# Tuning a minibinder against ribosomal protein bL25

The target, large ribosomal subunit protein bL25 from Alphaproteobacteria: MADMPIIEARTRAEAGKGAARRTRREGMVPAVIYGGGADPQPIAIKDNVLMRALKAGKFRSTLINVRVDGVDNRVICRDVQRDVVKDLPIHADFLRLSEGSRINLYIPVEFINEDDCPGLRAGGVLTVVRNEVELKVTAGSIPEKLIADLSGMNIGDTITISKIDLPKGTRPMITDRDFMIANISAPSALLSADAEEDEGEEAEADAEEAEEEASKE

The starting 94-residue binder: GRKYNLNIYIVRIYGDDDDPDSDYFKVGVELEGVEANEVADRIADRAQRLAYEVLEEYDLDDIKDLIQLRLEVDDDDAEEDVLRRVRRRLRRLR

A model of the two together, with the target as the first chain:
């Protein structure tokens, strides 16, 4: 069963500023297919087709088939640029798969097992430092997400990149230190009823015993 | 030593018709033909940053919509020598 998404596209005869903008005015998104040892190929994809694919999810993390005038191209989507105001794509770029290729991608982090986290049950707060991690990945094995397991964590505990099970063949961009992904912080004692006096400062979120005890009711 | 390719892709994005400053570049970097390798991975990351630095000096109206640079690298090459080659190739785009 062929499960690879197919995106219909057509060839753009011309590149350049005027051609790209004309393409968008015609209801299409200018895009390009590149890599794989072949010449770059300017293409256009209907707005609604690309938006539907983006809303279906996994588009950025899976192998897709961009069909250009009936010819299939096995690609990954490296990026989609969007208009901030209209939230419409203005450009997309696609990389042809190449044997042995490694590329940099930002992979989102999903936190799981919140219900099994003693720190959160005690009123702690999950403080996320990085909600995604840039990884060098093999183009045929792009992870959809990284899993950060919160089970068994207490206030004051941290999750660093070394505690994340990285998919086989991936490598973090920062390799010279064990950088933090998230931690379980103590609740703010200054959010208690009496903190406004001394008193408008942010509470120390760290687990000082007196503040932590005051926040439990 | 073993050979691999460092591929640099420079894509020009045309922004809002009403704002000439909304055009910009997107740089992609690919390592082709090398196993997971911290040195090669670092070279690719530095090459991407270098490309953005060099492109800030360019007159955007003179650059093609997409430029594809392919450098063959020996895994014995010194990192700084590879980056010097990258810089030289990038400056010839001007």
């Amino acid at each position: 069963m062929a499960d690879m998404p197919i995106i219909e596209a057509r060839t753009r005869a011309e590149a350049g500023k005027g051609a790209a903008r004309r393409t968008r005015r015609e209801g299409m998104v200018p895009a390009v297919i590149y890599g794989g040892g072949a010449d770059p190929q300017p293409i256009a994809i209907k707005d609604n087709v690309l938006m539907r694919a983006l809303k279906a999810g996994k588009f950025r993390s899976t192998l897709i088939n961009v069909r250009v005038d009936g010819v299939d191209n096995r690609v990954i989507c490296r990026d989609v640029q969007r208009d901030v105001v209209k939230d419409l794509p203005i450009h997309a770029d696609f990389l042809r798969l190449s044997e042995g290729s490694r590329i940099n991608l930002y992979i989102p982090v999903e936190f799981i097992n919140e219900d099994d986290c003693p720190g959160l049950r005690a009123g702690g707060v999950l403080t996320v430092v990085r909600n995604e991690v840039e990884l060098k990945v093999t183009a045929g094995s792009i992870p959809e997400k990284l899993i950060a397991d919160l089970s068994g964590m207490n206030i004051g505990d941290t999750i660093t990149i070394s505690k994340i099970d990285l998919p086989k063949g991936t490598r973090p961009m920062i390799t010279d230190r064990d950088f933090m992904i998230a931690n379980i912080s103590a609740p703010s004692a200054l959010l208690s009823a009496d903190a406004e006096e001394d008193e408008g400062e942010e509470a120390e979120a760290d687990a000082e015993e007196a503040e932590e005890e005051a926040s439990k009711e | 030593g073993r050979k691999y390719n460092l591929n640099i892709y420079i894509v020009r994005i045309y922004g809002d018709d009403d704002d000439p400053d909304s055009d910009y570049f997107k740089v992609g970097v690919e390592l082709e033909g090398v196993e997971a390798n911290e040195v090669a991975d670092r070279i690719a990351d530095r090459a991407q940053r270098l490309a953005y630095e060099v492109l800030e000096e360019y007159d955007l109206d003179d650059i093609k919509d997409l430029i594809q640079l392919r450098l063959e690298v020996d895994d014995d090459d010194a990192e700084e020598d590879v980056l010097r080659r990258v810089r030289r190739r990038l400056r010839r785009l001007r």

The site centers on the target's strands around Val32, Tyr34 and His91, beside a loop running from Gly35 to Gly37. Two basic patches flank them: target Lys17, Arg21 and Arg24 meet a binder loop, while target Arg102, Lys136 and Arg171 meet the binder's first helix.

All structures here are computer models, and every binding effect is predicted from them rather than measured. Each step mutates the template, meaning the best binder so far.

## Step 1: glutamine in place of Tyr14, asparagine in place of Lys26

Problem: Loop residue Tyr14 rests against target Gly16, Lys17 and Ala20, while Lys26, on strand 2, forms a salt bridge with target Asp79. Is this variant an improvement?

Solution: No, it is predicted to be a step backward. Both new side chains only graze the target, probably lacking the ring's surface and the lysine's reach, though their effects cannot be separated.

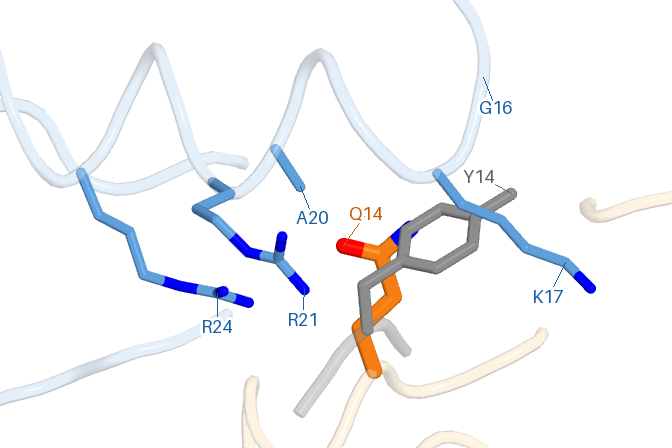
Glutamine in place of Tyr14 near target Gly16, Lys17 and Ala20, with the old side chain gray, the new one orange and target residues blue. Here and below, any dashes link polar atoms that lie close in one sampled model; the text counts only contacts that most of the models share.

## Step 2: phenylalanine in place of Val11, leucine in place of Gln68

Problem: Val11, on strand 1, touches target Val32. Gln68, on strand 3, touches target Pro40 and hydrogen-bonds to the target backbone at Gly35 and Ala38. What are these mutations likely to do to binding?

Solution: They are predicted to enhance it, and both enter the template. Phe11 contacts target Val32, Tyr34, His91 and Asp93, Leu68 meets target Ala38, and binder Tyr9 gains hydrogen bonds to the glycine loop. The ring plausibly fills space that valine leaves empty, though leucine may contribute.

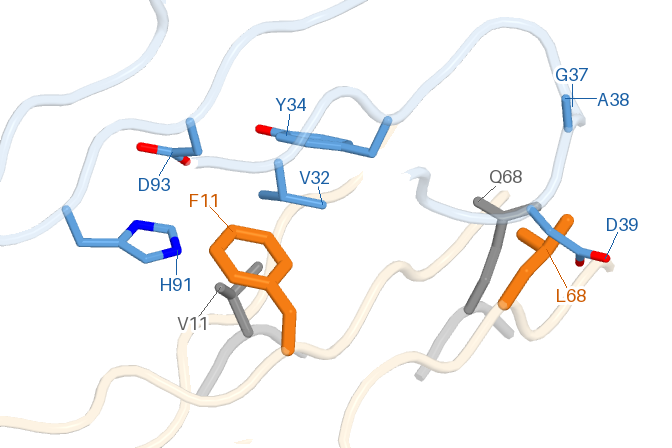
Phenylalanine in place of Val11 and leucine in place of Gln68, with target Val32, Tyr34, Ala38 and His91.

## Step 3: lysine in place of Glu30, aspartate in place of Glu32

Problem: On strand 2, Glu30 hydrogen-bonds to target Gly36 and Ser101 and lies against target Ile103, while Glu32 makes little contact. Is this pair deleterious to binding?

Solution: Yes, severely so in the prediction. Lys30 loses those contacts, Asp32 adds little, and binder Leu31 loses its backbone pairing with target Arg102. Reversing a charge near a basic patch may unsettle the strand.

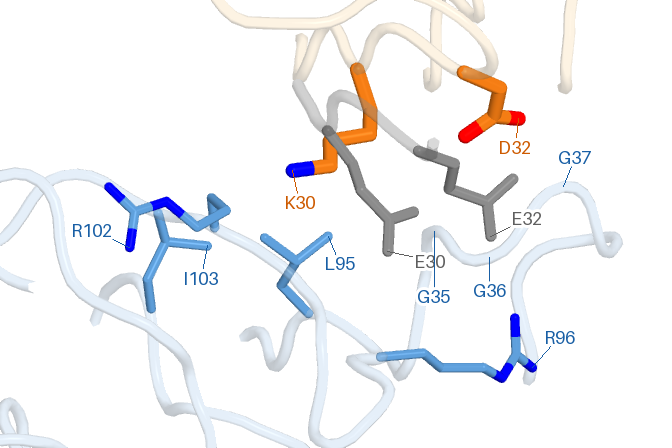
Lysine in place of Glu30 and aspartate in place of Glu32, with target Gly36, Arg102 and Ile103.

## Step 4: methionine in place of Tyr9, glutamate in place of Asp45, lysine in place of Arg70

Problem: Tyr9, on strand 1, lies against target Tyr34 and hydrogen-bonds to the target backbone at Gly36 and Gly37. Helix residue Asp45 pairs with target Lys136 and Arg171, and Arg70, on strand 3, grazes target Gly37. Does the variant retain, exceed or fall short of the template's binding?

Solution: Its predicted binding falls far short. Met9 touches target Tyr34 and Pro40 but has no hydroxyl for the loop bonds. Glu45 loses the salt bridges despite its charge, while Lys70 changes little. Either polar loss could matter.

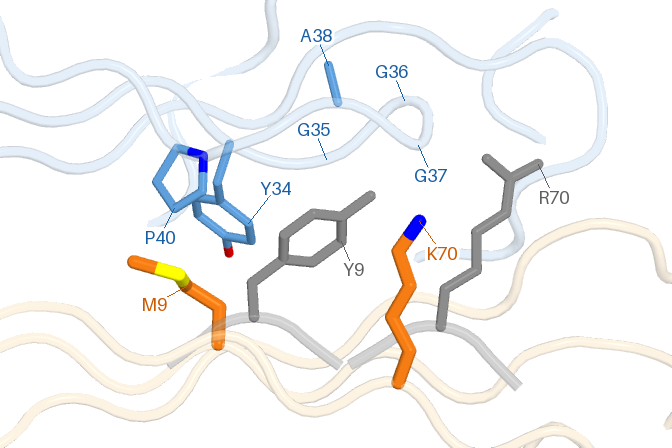
Methionine in place of Tyr9 and lysine in place of Arg70, with target Tyr34, Gly36 and Gly37.

## Step 5: leucine in place of Asn7, phenylalanine in place of Tyr14, arginine in place of Val29

Problem: Strand residues Asn7 and Val29 skim target Gly37 and Arg102 respectively, and Tyr14 sits against target Lys17 and Ala20. Is this variant an improvement?

Solution: No, it is a large predicted setback, and the binder cannot be placed reliably. Arg29 might repel target Arg102, but there are no contacts to check that against.

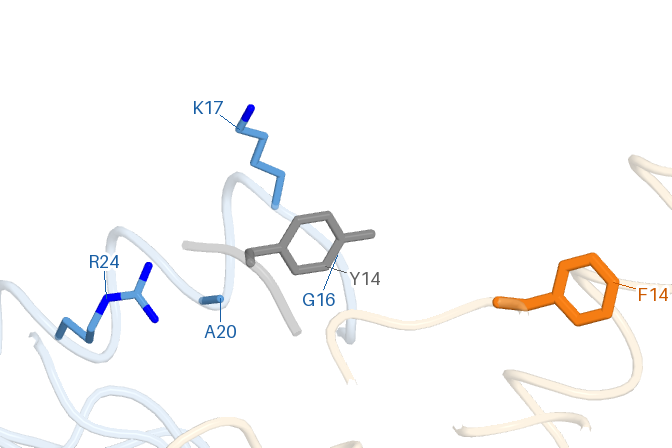
Phenylalanine in place of Tyr14, overlaid on the template's pose, with target Lys17, Ala20 and Arg24.

## Step 6: tyrosine in place of Asp23, aspartate in place of Glu32, tyrosine in place of Arg70

Problem: Loop residue Asp23 pairs with target Lys17, while Glu32 and Arg70 brush the glycine loop. What is the likely effect on binding?

Solution: Binding is expected to diminish. Neither tyrosine finds a lasting contact, and binder Asp17 loses its salt bridge to target Arg21. The losses seem to outweigh new links from binder Asp32 to target Ser98 and binder Asp21 to target Lys17.

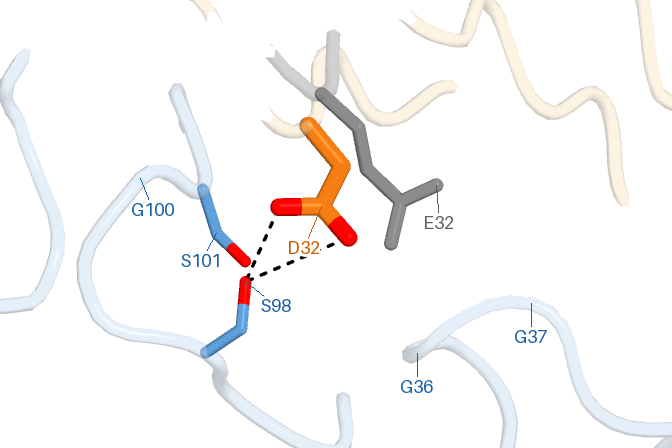
Aspartate in place of Glu32, with target Gly36, Ser98 and Ser101.

## Step 7: methionine in place of Tyr9, glutamate in place of Leu66

Problem: Tyr9 holds the glycine loop, and Leu66, on strand 3, covers target Ala15, Pro40 and Pro42. Are these mutations deleterious?

Solution: Yes, they are predicted to be very harmful. The binder shifts, Met9 again lacks the loop bonds, and Glu66 scarcely reaches the prolines, whose nonpolar rings probably suit a charge poorly. Two large setbacks now share Met9, though neither isolates it.

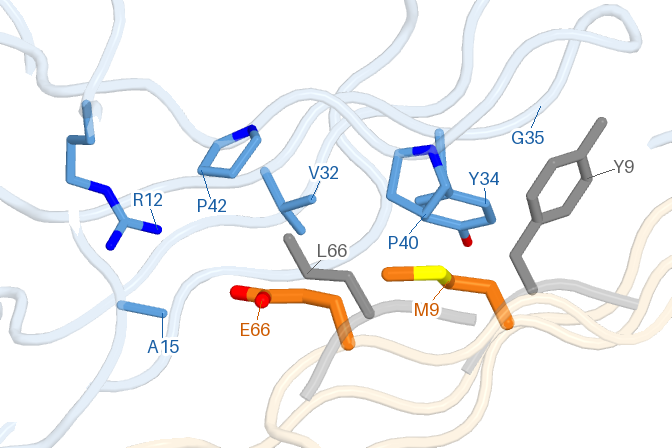
Methionine in place of Tyr9 and glutamate in place of Leu66, with target Tyr34, Pro40 and Pro42.

## Step 8: glutamine in place of Glu32, alanine in place of Ile67, glutamate in place of Ala78

Problem: Glu32 skims target Ser98, Ile67 on strand 3 skims target Pro40, and loop residue Ala78 has no stable partner. Does the variant retain, exceed or fall short of the template's binding?

Solution: It exceeds it in the prediction, and all three mutations carry forward. Gln32 hydrogen-bonds to target Ser98, while Ala67 and Glu78 add no contacts. Binder Lys26 gains a salt bridge to target Asp93, and binder Arg70 bonds to the backbone of target Gly37, so the benefit may be partly indirect.

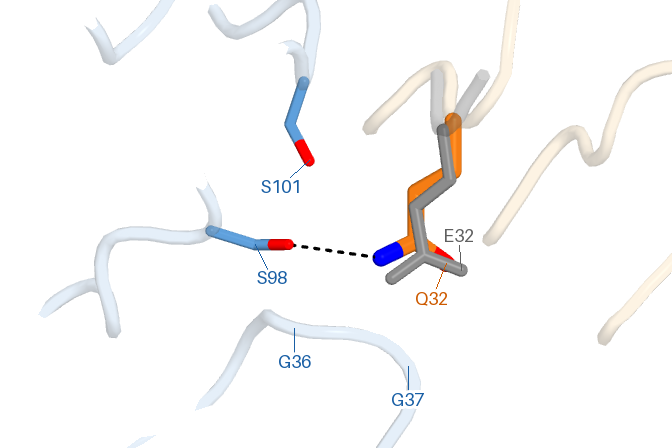
Glutamine in place of Glu32, with target Gly37, Ser98 and Ser101.

## Step 9: glutamine in place of Lys26, methionine in place of Leu31

Problem: Lys26 bridges target Asp79 and Asp93 but lies near the positive target Arg78. Leu31, on strand 2, touches target Arg102 and pairs with its backbone. Is this variant an improvement?

Solution: No, predicted binding is on par, so the template stays. Met31 keeps leucine's contacts. Gln26 gives up the salt bridges along with the repulsion, which may roughly cancel.

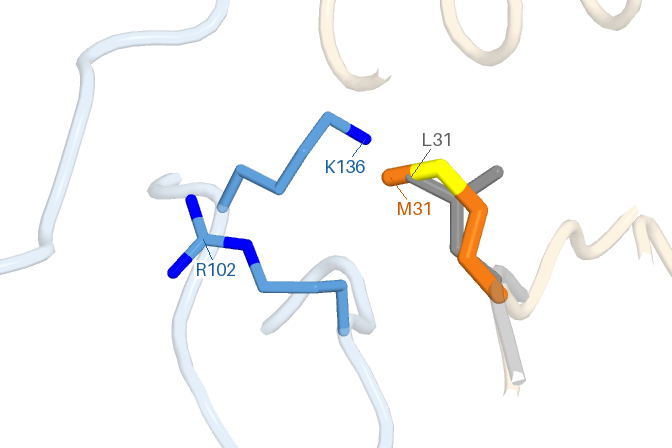
Methionine in place of Leu31, with target Arg102 and Lys136.

## Step 10: glutamate in place of Gln32, phenylalanine in place of Leu68

Problem: Gln32 bonds to target Ser98, and Leu68 touches target Ala38. What is this pair likely to do to binding?

Solution: Likely nothing, by the prediction, and neither mutation is kept. Glu32 loses the bond, while Phe68 spreads over target Gly37, Ala38 and Asp39. The changes may offset each other, or both may be minor.

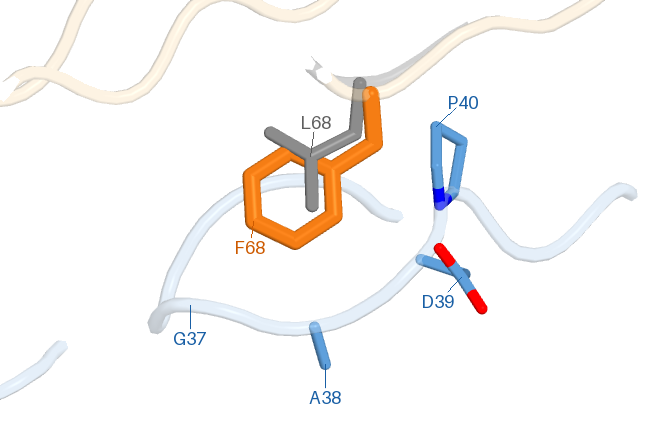
Phenylalanine in place of Leu68, with target Gly37, Ala38 and Asp39.

## Step 11: asparagine in place of Phe11, glutamine in place of Asp17

Problem: Phe11 covers the patch around target Val32 and His91, and loop residue Asp17 pairs with target Arg21 and Arg24. Are these mutations deleterious?

Solution: Yes, modelled binding weakens. Asn11 hardly reaches the patch, and neutral Gln17 loses the salt bridges. Lost packing and lost charge attraction are both plausible causes.

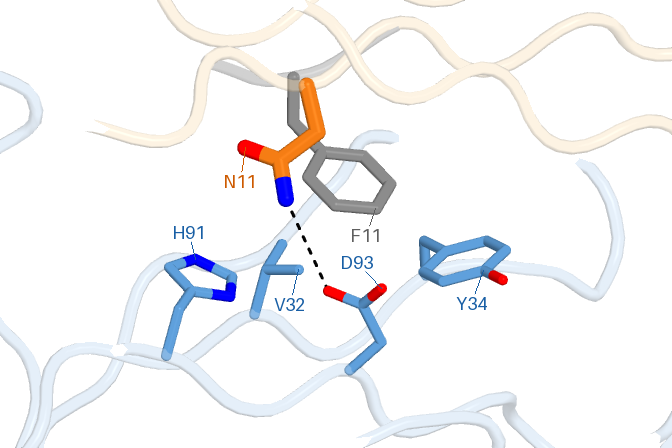
Asparagine in place of Phe11, with target Val32, Tyr34, His91 and Asp93.

## Step 12: aspartate in place of Gly28, glutamate in place of Tyr52

Problem: Gly28, on strand 2, only grazes target Tyr34, and helix residue Tyr52 has no consistent contact. Does the variant retain, exceed or fall short of the template's binding?

Solution: It is predicted to exceed it, and both mutations join the template. Asp28 hydrogen-bonds to target Tyr34 and Asn104 and forms a salt bridge with target Arg78. Binder Gln48 also bonds to target Asn104. This polar network is the likelier explanation, although Glu52, still without a partner, could help indirectly.

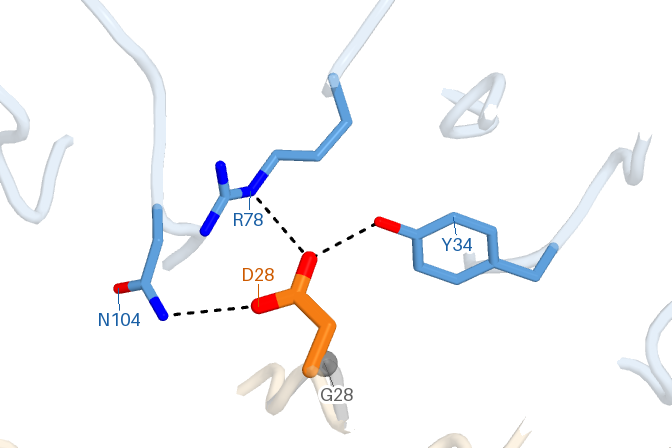
Aspartate in place of Gly28, with target Tyr34, Arg78 and Asn104.

## Step 13: leucine in place of Asp45, isoleucine in place of Leu66

Problem: Asp45 pairs with target Lys136 and touches target Met173, while Leu66 rests on target Pro40 and Pro42. Is this variant an improvement?

Solution: No, it is predicted to be far worse, with no dependable binding arrangement to inspect. Leucine cannot form the salt bridge, a plausible cause, but isoleucine's different branching could also interfere.

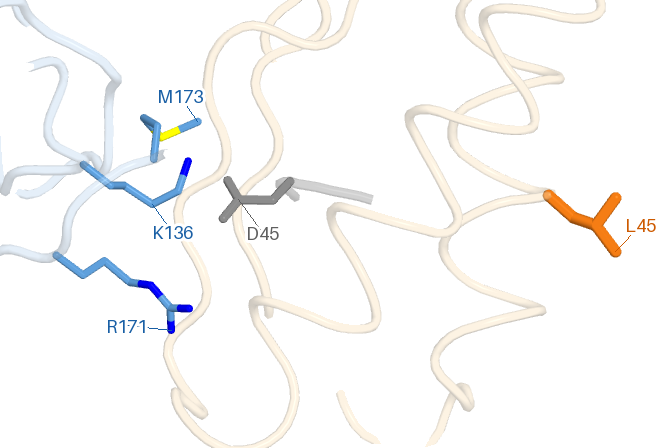
Leucine in place of Asp45, overlaid on the template's pose, with target Lys136, Arg171 and Met173.

## Step 14: asparagine in place of Tyr24, tyrosine in place of Arg70

Problem: Tyr24, on strand 2, brushes target Gln81, and Arg70 bonds to the backbone of target Gly37. What is the likely effect on binding?

Solution: It is expected to drop sharply. Neither new residue holds a contact, and binder Phe11 loses target Val32 and His91 while binder Tyr14 loses target Ala20. The old residues may help seat the sheet against the target.

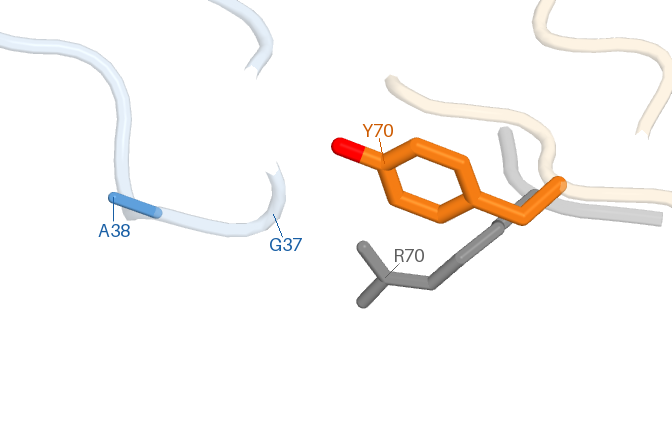
Tyrosine in place of Arg70, with target Gly37 and Ala38.

## Step 15: histidine in place of Gln32, tryptophan in place of Val34, tyrosine in place of Gln48

Problem: Gln32 bonds to target Ser98, loop residue Val34 skims target Gly100 and Arg102, and helix residue Gln48 bonds to target Asn104. Is this trio deleterious?

Solution: Yes, predicted binding falls. His32 switches to target Ser101 and Trp34 leans on target Arg102, but Tyr48 loses its bond and binder Ala36 leaves target Gly169. The gains apparently fail to cover the losses.

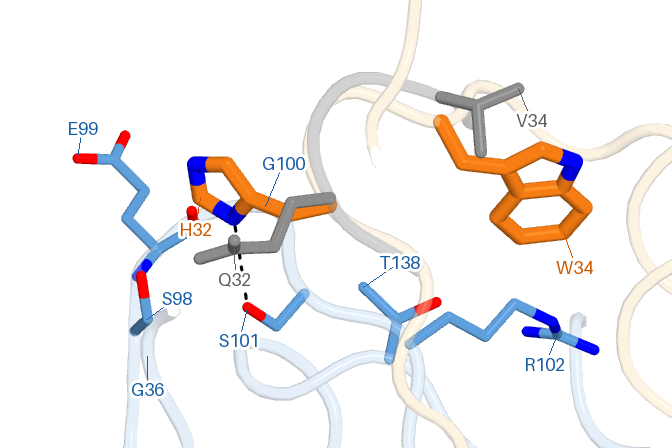
Histidine in place of Gln32 and tryptophan in place of Val34, with target Ser98, Ser101 and Arg102.

## What this target wants

The best design is the step 12 template, which also carries the mutations from steps 2 and 8. Its interface is modelled with confidence, and it is predicted to bind far better than the start.

Its sequence: GRKYNLNIYIFRIYGDDDDPDSDYFKVDVELQGVEANEVADRIADRAQRLAEEVLEEYDLDDIKDLALLRLEVDDDDEEEDVLRRVRRRLRRLR

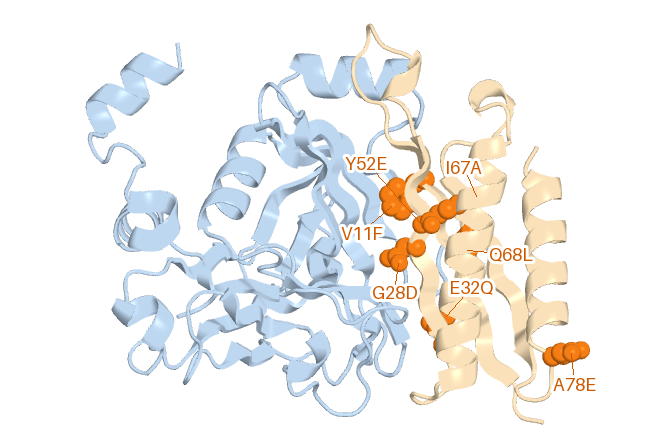
The final complex, with the target pale blue, the binder pale orange and side chains that differ from the start as orange spheres.

Because mutations come in groups, each position's role is an inference. The predictions favor an aromatic center on the binder, with Phe11 over target Val32, Tyr34 and His91, and Tyr9 bonding to the glycine loop. They also favor Tyr14 against target Lys17 and Ala20, and nonpolar Leu66 on the target's prolines.

Around these, they favor well-placed acids: binder Asp17 and Asp23 at the target's basic helix, Asp28 at target Arg78, Glu30 at target Ser101, and Asp45 at target Lys136. Binder Gln48 and Arg70 add hydrogen bonds, and the backbone of binder residue 31 pairs with target Arg102.

Binder positions 26, 31, 32 and 68 appear to allow some variation. The predictions disfavor variants that strip the aromatic rings, put a charge on the proline patch, replace Arg70 with tyrosine, or neutralize, reverse or lengthen an anchoring acid.